The target is dihydrofolate reductase from Bacteroides, with the sequence: MAKVKVVMAVTLDGFLPKENEHLMQWLKNDNRGFPRWRDGCTYPLFPHYPLLDLICQKNRESDSFIYLAEILDEETAELLRGLSLYKLVDEMIVYQVPVSYGTGFNLKNHFQPDNWMLCKIKSFRNNICCMRYKRVPDGKTL

The starting binder has the sequence: NSDIEILGDAALEVKPEILKASWKVLRKTGDFEKAEREAERILEKKAYLMTEEERKAVKRLVERFFDFARAQ

Modelled complex:
Amino acid sequence: MAKVKVVMAVTLDGFLPKENEHLMQWLKNDNRGFPRWRDGCTYPLFPHYPLLDLICQKNRESDSFIYLAEILDEETAELLRGLSLYKLVDEMIVYQVPVSYGTGFNLKNHFQPDNWMLCKIKSFRNNICCMRYKRVPDGKTL
Amino acid sequence: NSDIEILGDAALEVKPEILKASWKVLRKTGDFEKAEREAERILEKKAYLMTEEERKAVKRLVERFFDFARAQ
């Protein structure tokens, strides 16, 4: 079964970092940020991608096939909402940006209740942390 | 989608090879025509691993991804 990966950045308090956030330039351009995952995927998922087609393709394709969704703005956040609704995400890659916004575009509404297992964590000198979570299958406990 | 369902094991492995290579070209150049030429090159190189029906199905699946990518 093909793998669906999501990569995103969030503030300490769950907001989508603004494009002018200086650490977003590092995330977008450094090979330790989003480019790492972009370079490793088979094909990207674009906004408005037909999710019923993804379900069919995912079931037929091998584990070596990796779809990547990059969550960068409100439009790509809707892709996350759809992927979450159908429980299609196999791995969530979260870059935590070390700021608190208090208000803004909150990503919490783009998830469904689910369980995730932390598989790897890495911190960087710029105080960004990258956390990799794999989805826990339904009916299994942590 | 009947095209993915008719693919045997060899064609199922050729498809991700094509898409990965095409995506690499598109990512590096921003040029859809160059990425499509790379897809065609691999499809021709690997045609011996597939039936005519499978080759046409792989070609249609690859063309669909490009059509969607252009619409973004």
């Amino acid at each position: 079964m093909a793998k669906v990966k999501v990569v995103m950045a969030v503030t300490l308090d769950g907001f989508l970092p603004k494009e002018n956030e200086h650490l977003m330039q590092w995330l977008k351009n450094d090979n330790r940020g989003f480019p790492r995952w972009r370079d490793g995927c088979t094909y990207p998922l674009f906004p408005h991608y037909p999710l019923l087609d993804l379900i069919c393709q995912k079931n037929r394709e091998s584990d070596s096939f990796i779809y990547l969704a990059e969550i960068l703005d409100e439009e790509t956040a809707e892709l996350l909402r759809g992927l979450s609704l159908y429980k299609l995400v196999d791995e969530m890659i979260v870059y935590q940006v070390p700021v608190s916004y208090g208000t803004g575009f909150n990503l919490k509404n783009h998830f469904q209740p689910d369980n995730w297992m932390l598989c790897k964590i890495k911190s960087f000198r710029n105080n960004i942390c990258c956390m990799r979570y794999k989805r826990v299958p339904d009916g299994k406990t942590l | 989608n009947s095209d993915i369902e008719i693919l045997g094991d060899a064609a199922l492995e050729v498809k991700p090879e094509i898409l990965k290579a095409s995506w690499k070209v598109l990512r590096k150049t921003g040029d859809f025509e160059k990425a499509e030429r790379e897809a065609e090159r691999i499809l021709e190189k690997k045609a011996y691993l597939m039936t005519e029906e499978e080759r046409k199905a792989v070609k249609r699946l690859v063309e669909r991804f490009f059509d969607f990518a252009r619409a973004q």

Nothing here is measured; every structure and outcome is a computed prediction.

The first step combines the binder mutations P16Y and A69M. P16, in helix 2, rests against target F65, and A69, in helix 4, against target F46. The variant ranks worse, so the starting design remains the parent sequence. The model cannot place the variant reliably; crowding by the larger side chains is plausible, but neither can be singled out.

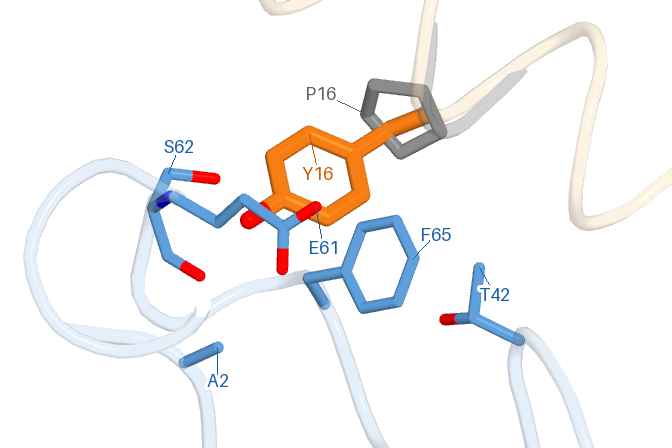
P16Y overlaid on the parent pose near target T42, E61 and F65, with the old side chain gray, the new orange and target residues blue. Dashes in these pictures mark polar contacts in a single prediction; the text follows the consensus of the predictions, so the two can differ.

The next step pairs A69R, again opposite target F46, with L19G, which removes a helix 2 side chain lying against target Y43 and F65. Predicted affinity falls, and both mutations are discarded. No dependable pose emerges, although glycine would be expected to uncover those aromatic rings and loosen the helix.

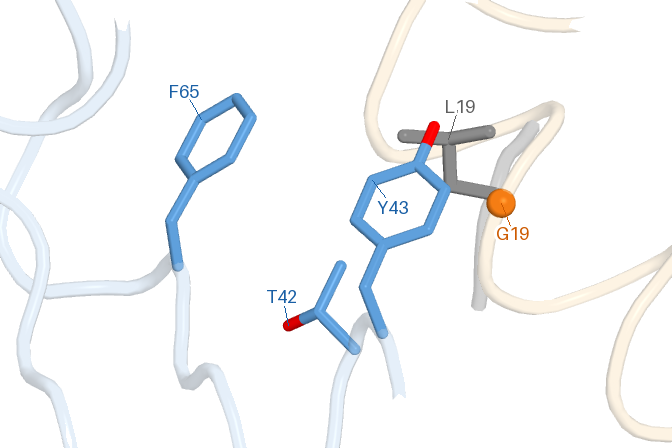
L19G beside target T42, Y43 and F65.

E5Y alters a helix 1 residue that grazes target C56 and R60, while F65N replaces the binder's own F65, which sits in helix 4 against target Y43, Y49 and Y67. The ranking is essentially unchanged, and the parent sequence stays. Y5 lies against C56 and R60, and N65 hydrogen-bonds with Y43 and Y49, so the new contacts may offset the lost aromatic packing.

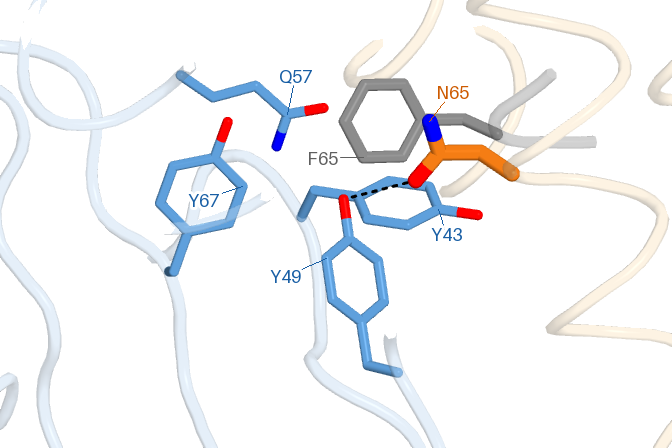
Binder F65N among target Y43, Y49, Q57 and Y67.

P16A alone replaces the proline touching target F65. Predicted affinity rises sharply, and the variant becomes the parent sequence. Alanine touches the same ring, so the contacts do not explain the gain. A likely reason is that it restores the backbone hydrogen bonding that proline denies a helix, while remaining small.

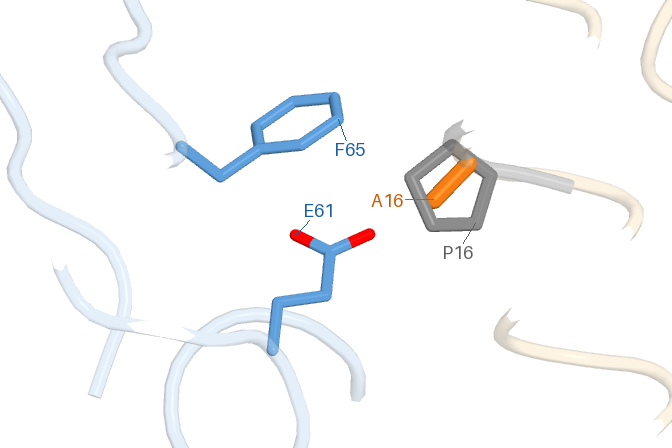
P16A near target E61 and F65, with the old binder overlaid on the new pose.

E5D shortens the glutamate that skims target C56, and F68Y adds a hydroxyl to the helix 4 ring contacting target F46, H48, Y49 and P50. Together they are predicted to improve binding, and both are carried forward. D5 forms a salt bridge and a backbone hydrogen bond with target R60, while Y68 retains Y49 and P50. Either mutation could be responsible, and contacts also rearrange elsewhere.

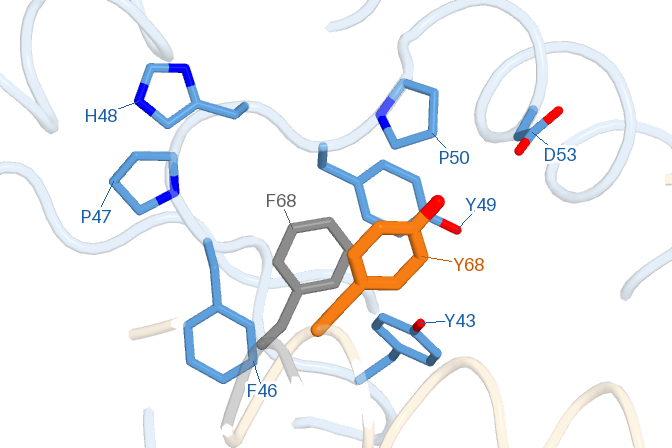
F68Y beside target F46, H48, Y49, P50 and D53.

D5Q and Y68H revisit these positions, replacing the aspartate paired with target R60 and the tyrosine on target Y49 and P50. Predicted affinity holds level, and neither is adopted. In a shifted pose, Q5 only brushes target L52 and C56, and H68 meets target F46. Binder D9 now pairs with R60, which may compensate for the missing aspartate.

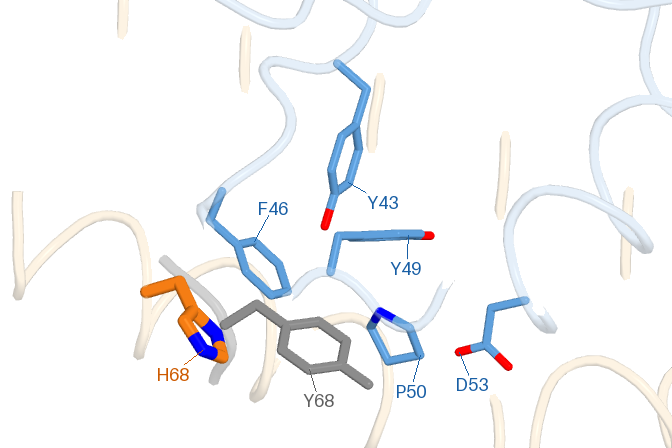
Y68H near target F46, Y49, P50 and D53.

D5Y exchanges the same partner of target R60 for an aromatic residue. The variant ranks about the same, leaving the parent sequence in place. The binder adopts a different pose, with Y5 just reaching target D53, which suggests that the salt bridge from position 5 is dispensable.

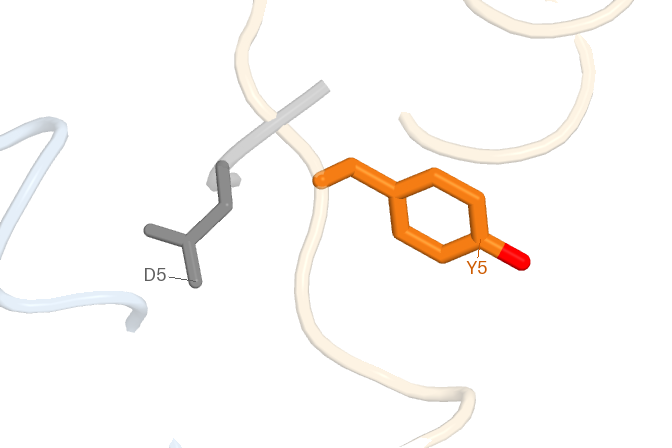
D5Y with the old binder overlaid on the new pose and no target residue near enough to draw.

K15G and R27D change basic residues of helix 2: K15 forms a salt bridge with target E61, while R27 forms one with target D39 and also touches R38. Predicted affinity is far lower, and the pair is dropped. The pose is uncertain, but the loss of charge pairing, with an acid now facing D39, offers a reasonable explanation.

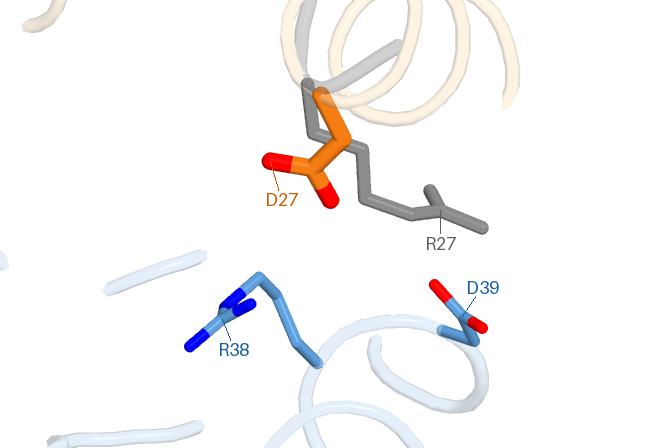
R27D overlaid on the parent pose beside target R38 and D39.

L19F and K20E alter neighbours in helix 2, the leucine on target Y43 and F65 and a lysine at the edge of target T42. This variant ranks far worse and is set aside. F19 keeps Y43 but loses F65, E20 lies against T42, and binder W23 loses its hydrogen bond to the backbone of target R38. The ring may be too bulky or the charge reversal unfavorable; the step cannot distinguish them.

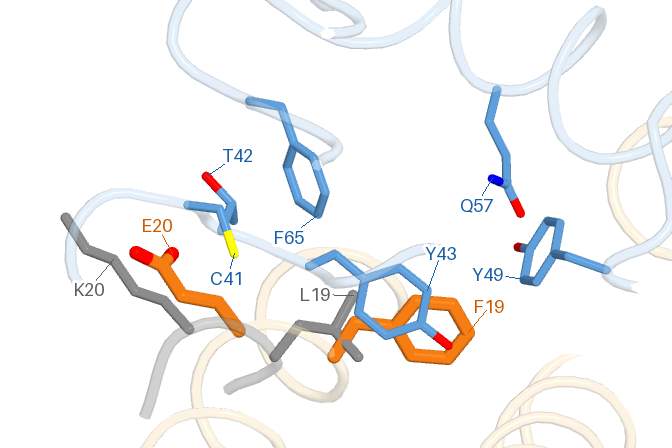
L19F and K20E near target T42, Y43 and F65.

F65E puts an acid in place of the binder phenylalanine, which now contacts target Y43 and P44. Predicted affinity scarcely moves, and the parent sequence is retained. E65 lies along target Y43 and Y49 and hydrogen-bonds to the latter. As with asparagine, the tyrosines appear to accept a polar partner as readily as a hydrophobic one.

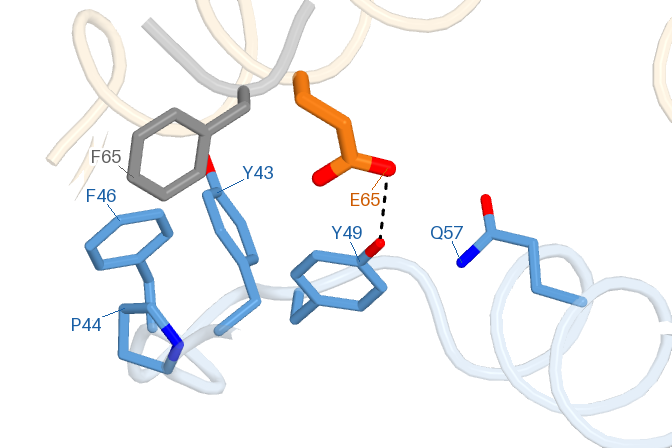
Binder F65E beside target Y43, P44 and Y49.

R27N replaces the arginine contacting target R38 and D39, and F65D the binder ring on target Y43 and P44. By the model, the variant is less likely to bind, and it is not kept. N27 hydrogen-bonds to D39 without a salt bridge, and D65 hydrogen-bonds to target Y49. Since position 65 tolerates similar residues, the lost charge at 27 is the likelier cause, though it is not isolated.

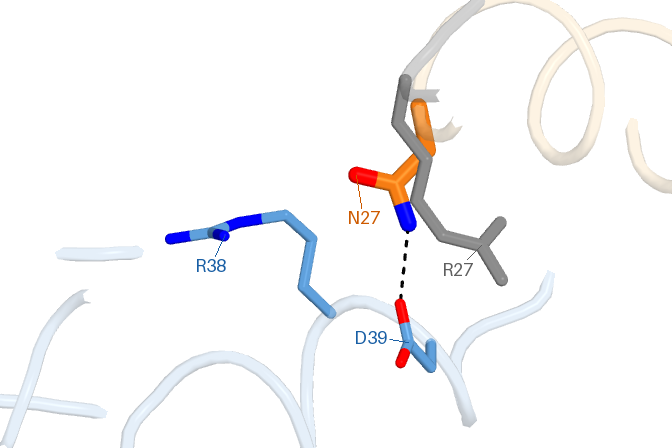
R27N beside target R38 and D39.

F65D, again replacing the ring on target Y43 and P44, is next combined with L12F, at a helix 2 leucine resting on target R60. Predicted affinity falls steeply, and the parent sequence stands. F12 spreads across target Q57, R60 and E61, D65 touches only Y43, and binder I4 and D5 lose contacts with R60. The larger ring may displace helix 1, although the aspartate could contribute.

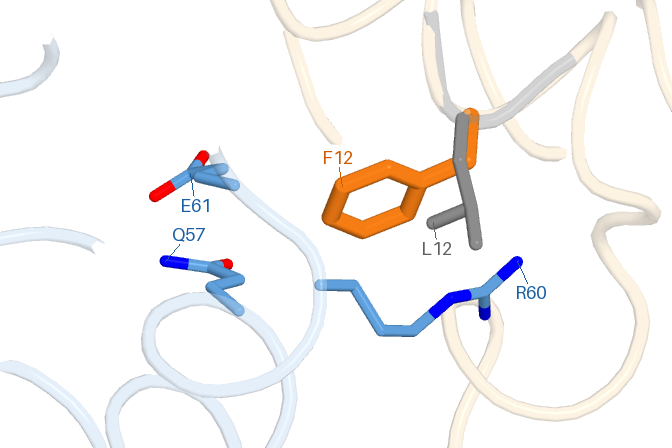
L12F near target Q57, R60 and E61, with the old binder overlaid on the new pose.

L12D and K15Y replace the leucine on target R60 and the lysine paired with target E61. They are predicted to impair binding severely and are rejected. The model finds no reliable arrangement, so it is only an inference that this patch needs the nonpolar contact, the positive charge, or both.

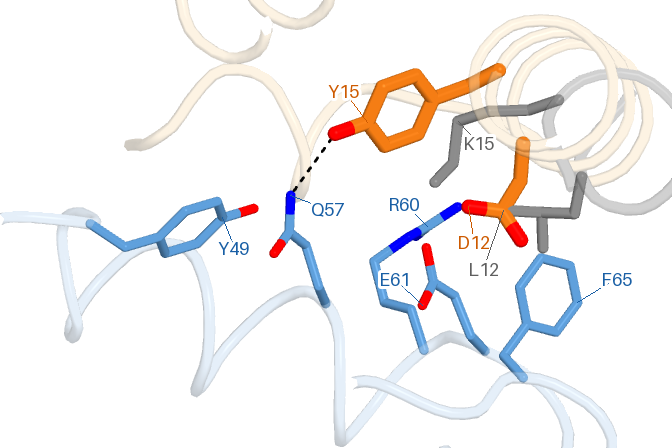
L12D and K15Y with target Q57, R60 and E61.

I4D changes a helix 1 residue that lies against target Q57 and R60 and makes a backbone hydrogen bond with R60; L12I reshapes the leucine on that same arginine. The variant ranks far worse and goes no further. I12 still touches R60, whereas D4 makes only a hydrogen bond to Q57. Lost nonpolar packing at position 4 is a probable cause, though isoleucine may also suit helix 2 less well.

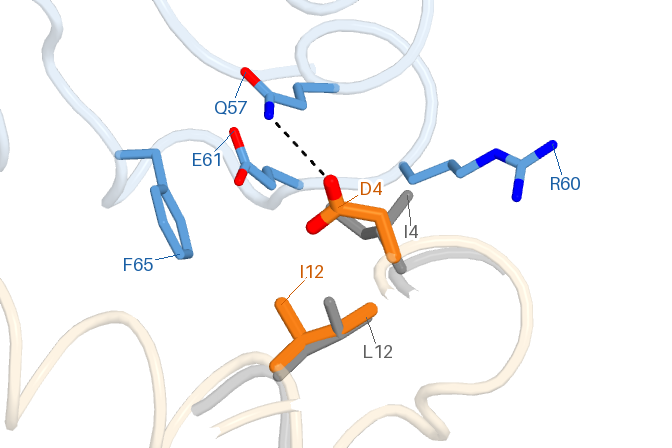
I4D and L12I near target Q57, R60 and E61.

D5Q removes the charge paired with target R60, and L19H replaces the leucine on target Y43 and F65. Predicted affinity is higher, and both mutations enter the parent sequence. Q5 rests on R60, while H19 keeps both aromatic neighbours and adds target T42. A compact polar ring may suit this partly polar site better than phenylalanine, but its effect is not separated from that of Q5.

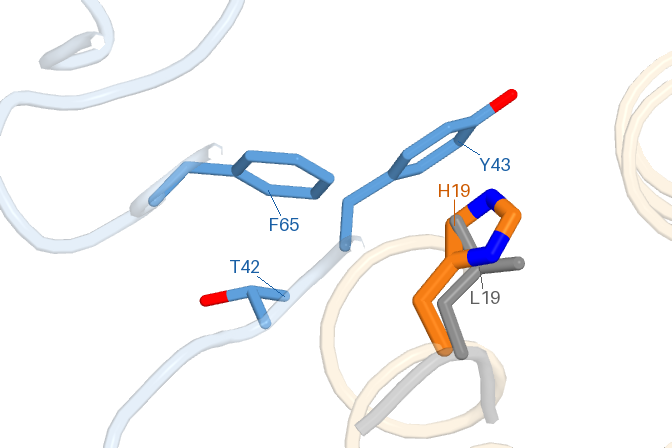
L19H beside target T42, Y43 and F65.

F65L and Y68N replace aromatic residues of helix 4. Binder F65 contacts target Y43 and P44, while Y68 lies on target Y49 and P50 and now hydrogen-bonds to D53. The model rates the variant far less likely to bind, and it is discarded. L65 touches Y43 and Y49; N68 keeps Y49 and bonds to the backbone of target P47, but loses P50 and D53. Given the tolerance at 65, losing the ring at 68 seems the more probable cause.

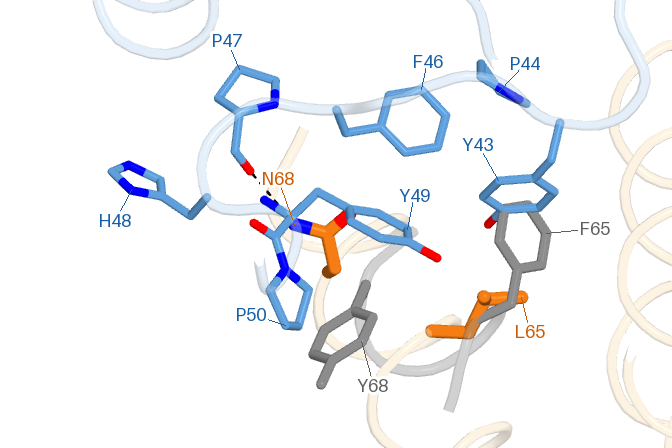
Binder F65L and Y68N near target Y43, P44, P47, Y49 and P50.

A16M enlarges the alanine against target F65, and R64I replaces a helix 4 arginine paired with target D53. Predicted affinity is much lower, so neither is retained. M16 reaches target E61 as well as F65, while I64 makes no lasting contact. Crowding at 16, the lost salt bridge, or both could account for the decline.

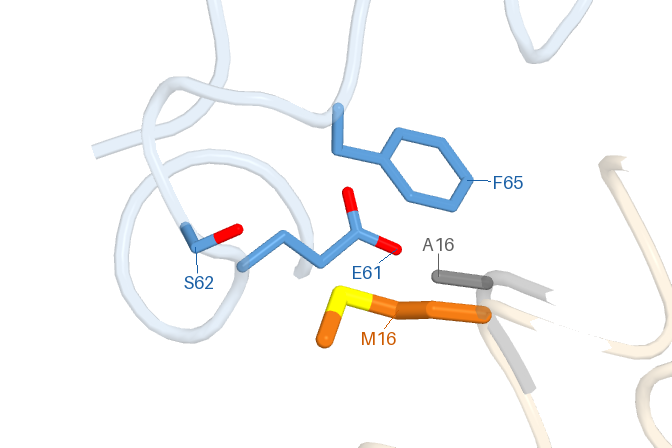
A16M beside target E61, S62 and F65.

The best design overall carries E5Q, P16A, L19H and F68Y. It ranks far better than the start, and its interface is predicted with confidence. Its sequence is: NSDIQILGDAALEVKAEIHKASWKVLRKTGDFEKAEREAERILEKKAYLMTEEERKAVKRLVERFFDYARAQ

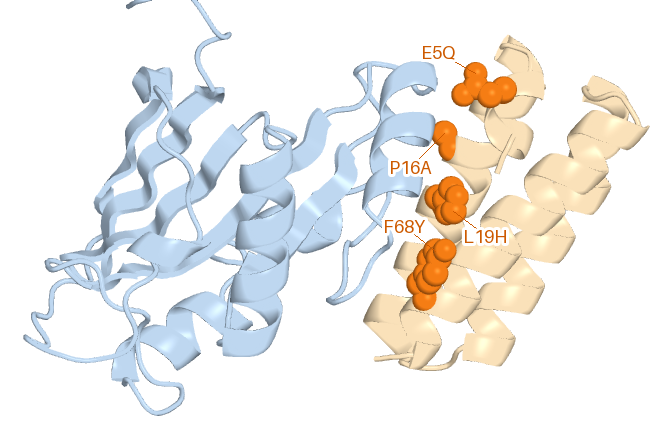
The whole final complex, with the target pale blue, the binder pale orange and side chains that differ from the start as orange spheres.

The predictions favor a binder that combines close packing with charges complementary to the target's acids. Binder I4 and L12 supply aliphatic side chains around target R60, and K15, R27 and R64 pair with target E61, D39 and D53, respectively. Every variant altering these residues ranks worse, although none changes one alone. Binder W23, against target R38, C41 and P44, and Q72, at target F46 and P47, also carry the modelled interface but are untested.

The clearest preference is for alanine over proline at binder position 16, opposite target F65. Paired mutations further suggest histidine at 19, a ring such as tyrosine at 68 and a small residue at 69, whereas binder positions 5 and 65 accept varied chemistry. On the same paired evidence, the predictions disfavor bulky residues at 16, phenylalanine at 12 or 19, glycine in helix 2, acids at 4, 12, 20 or 27, and removal of the basic residues that face the target's acids.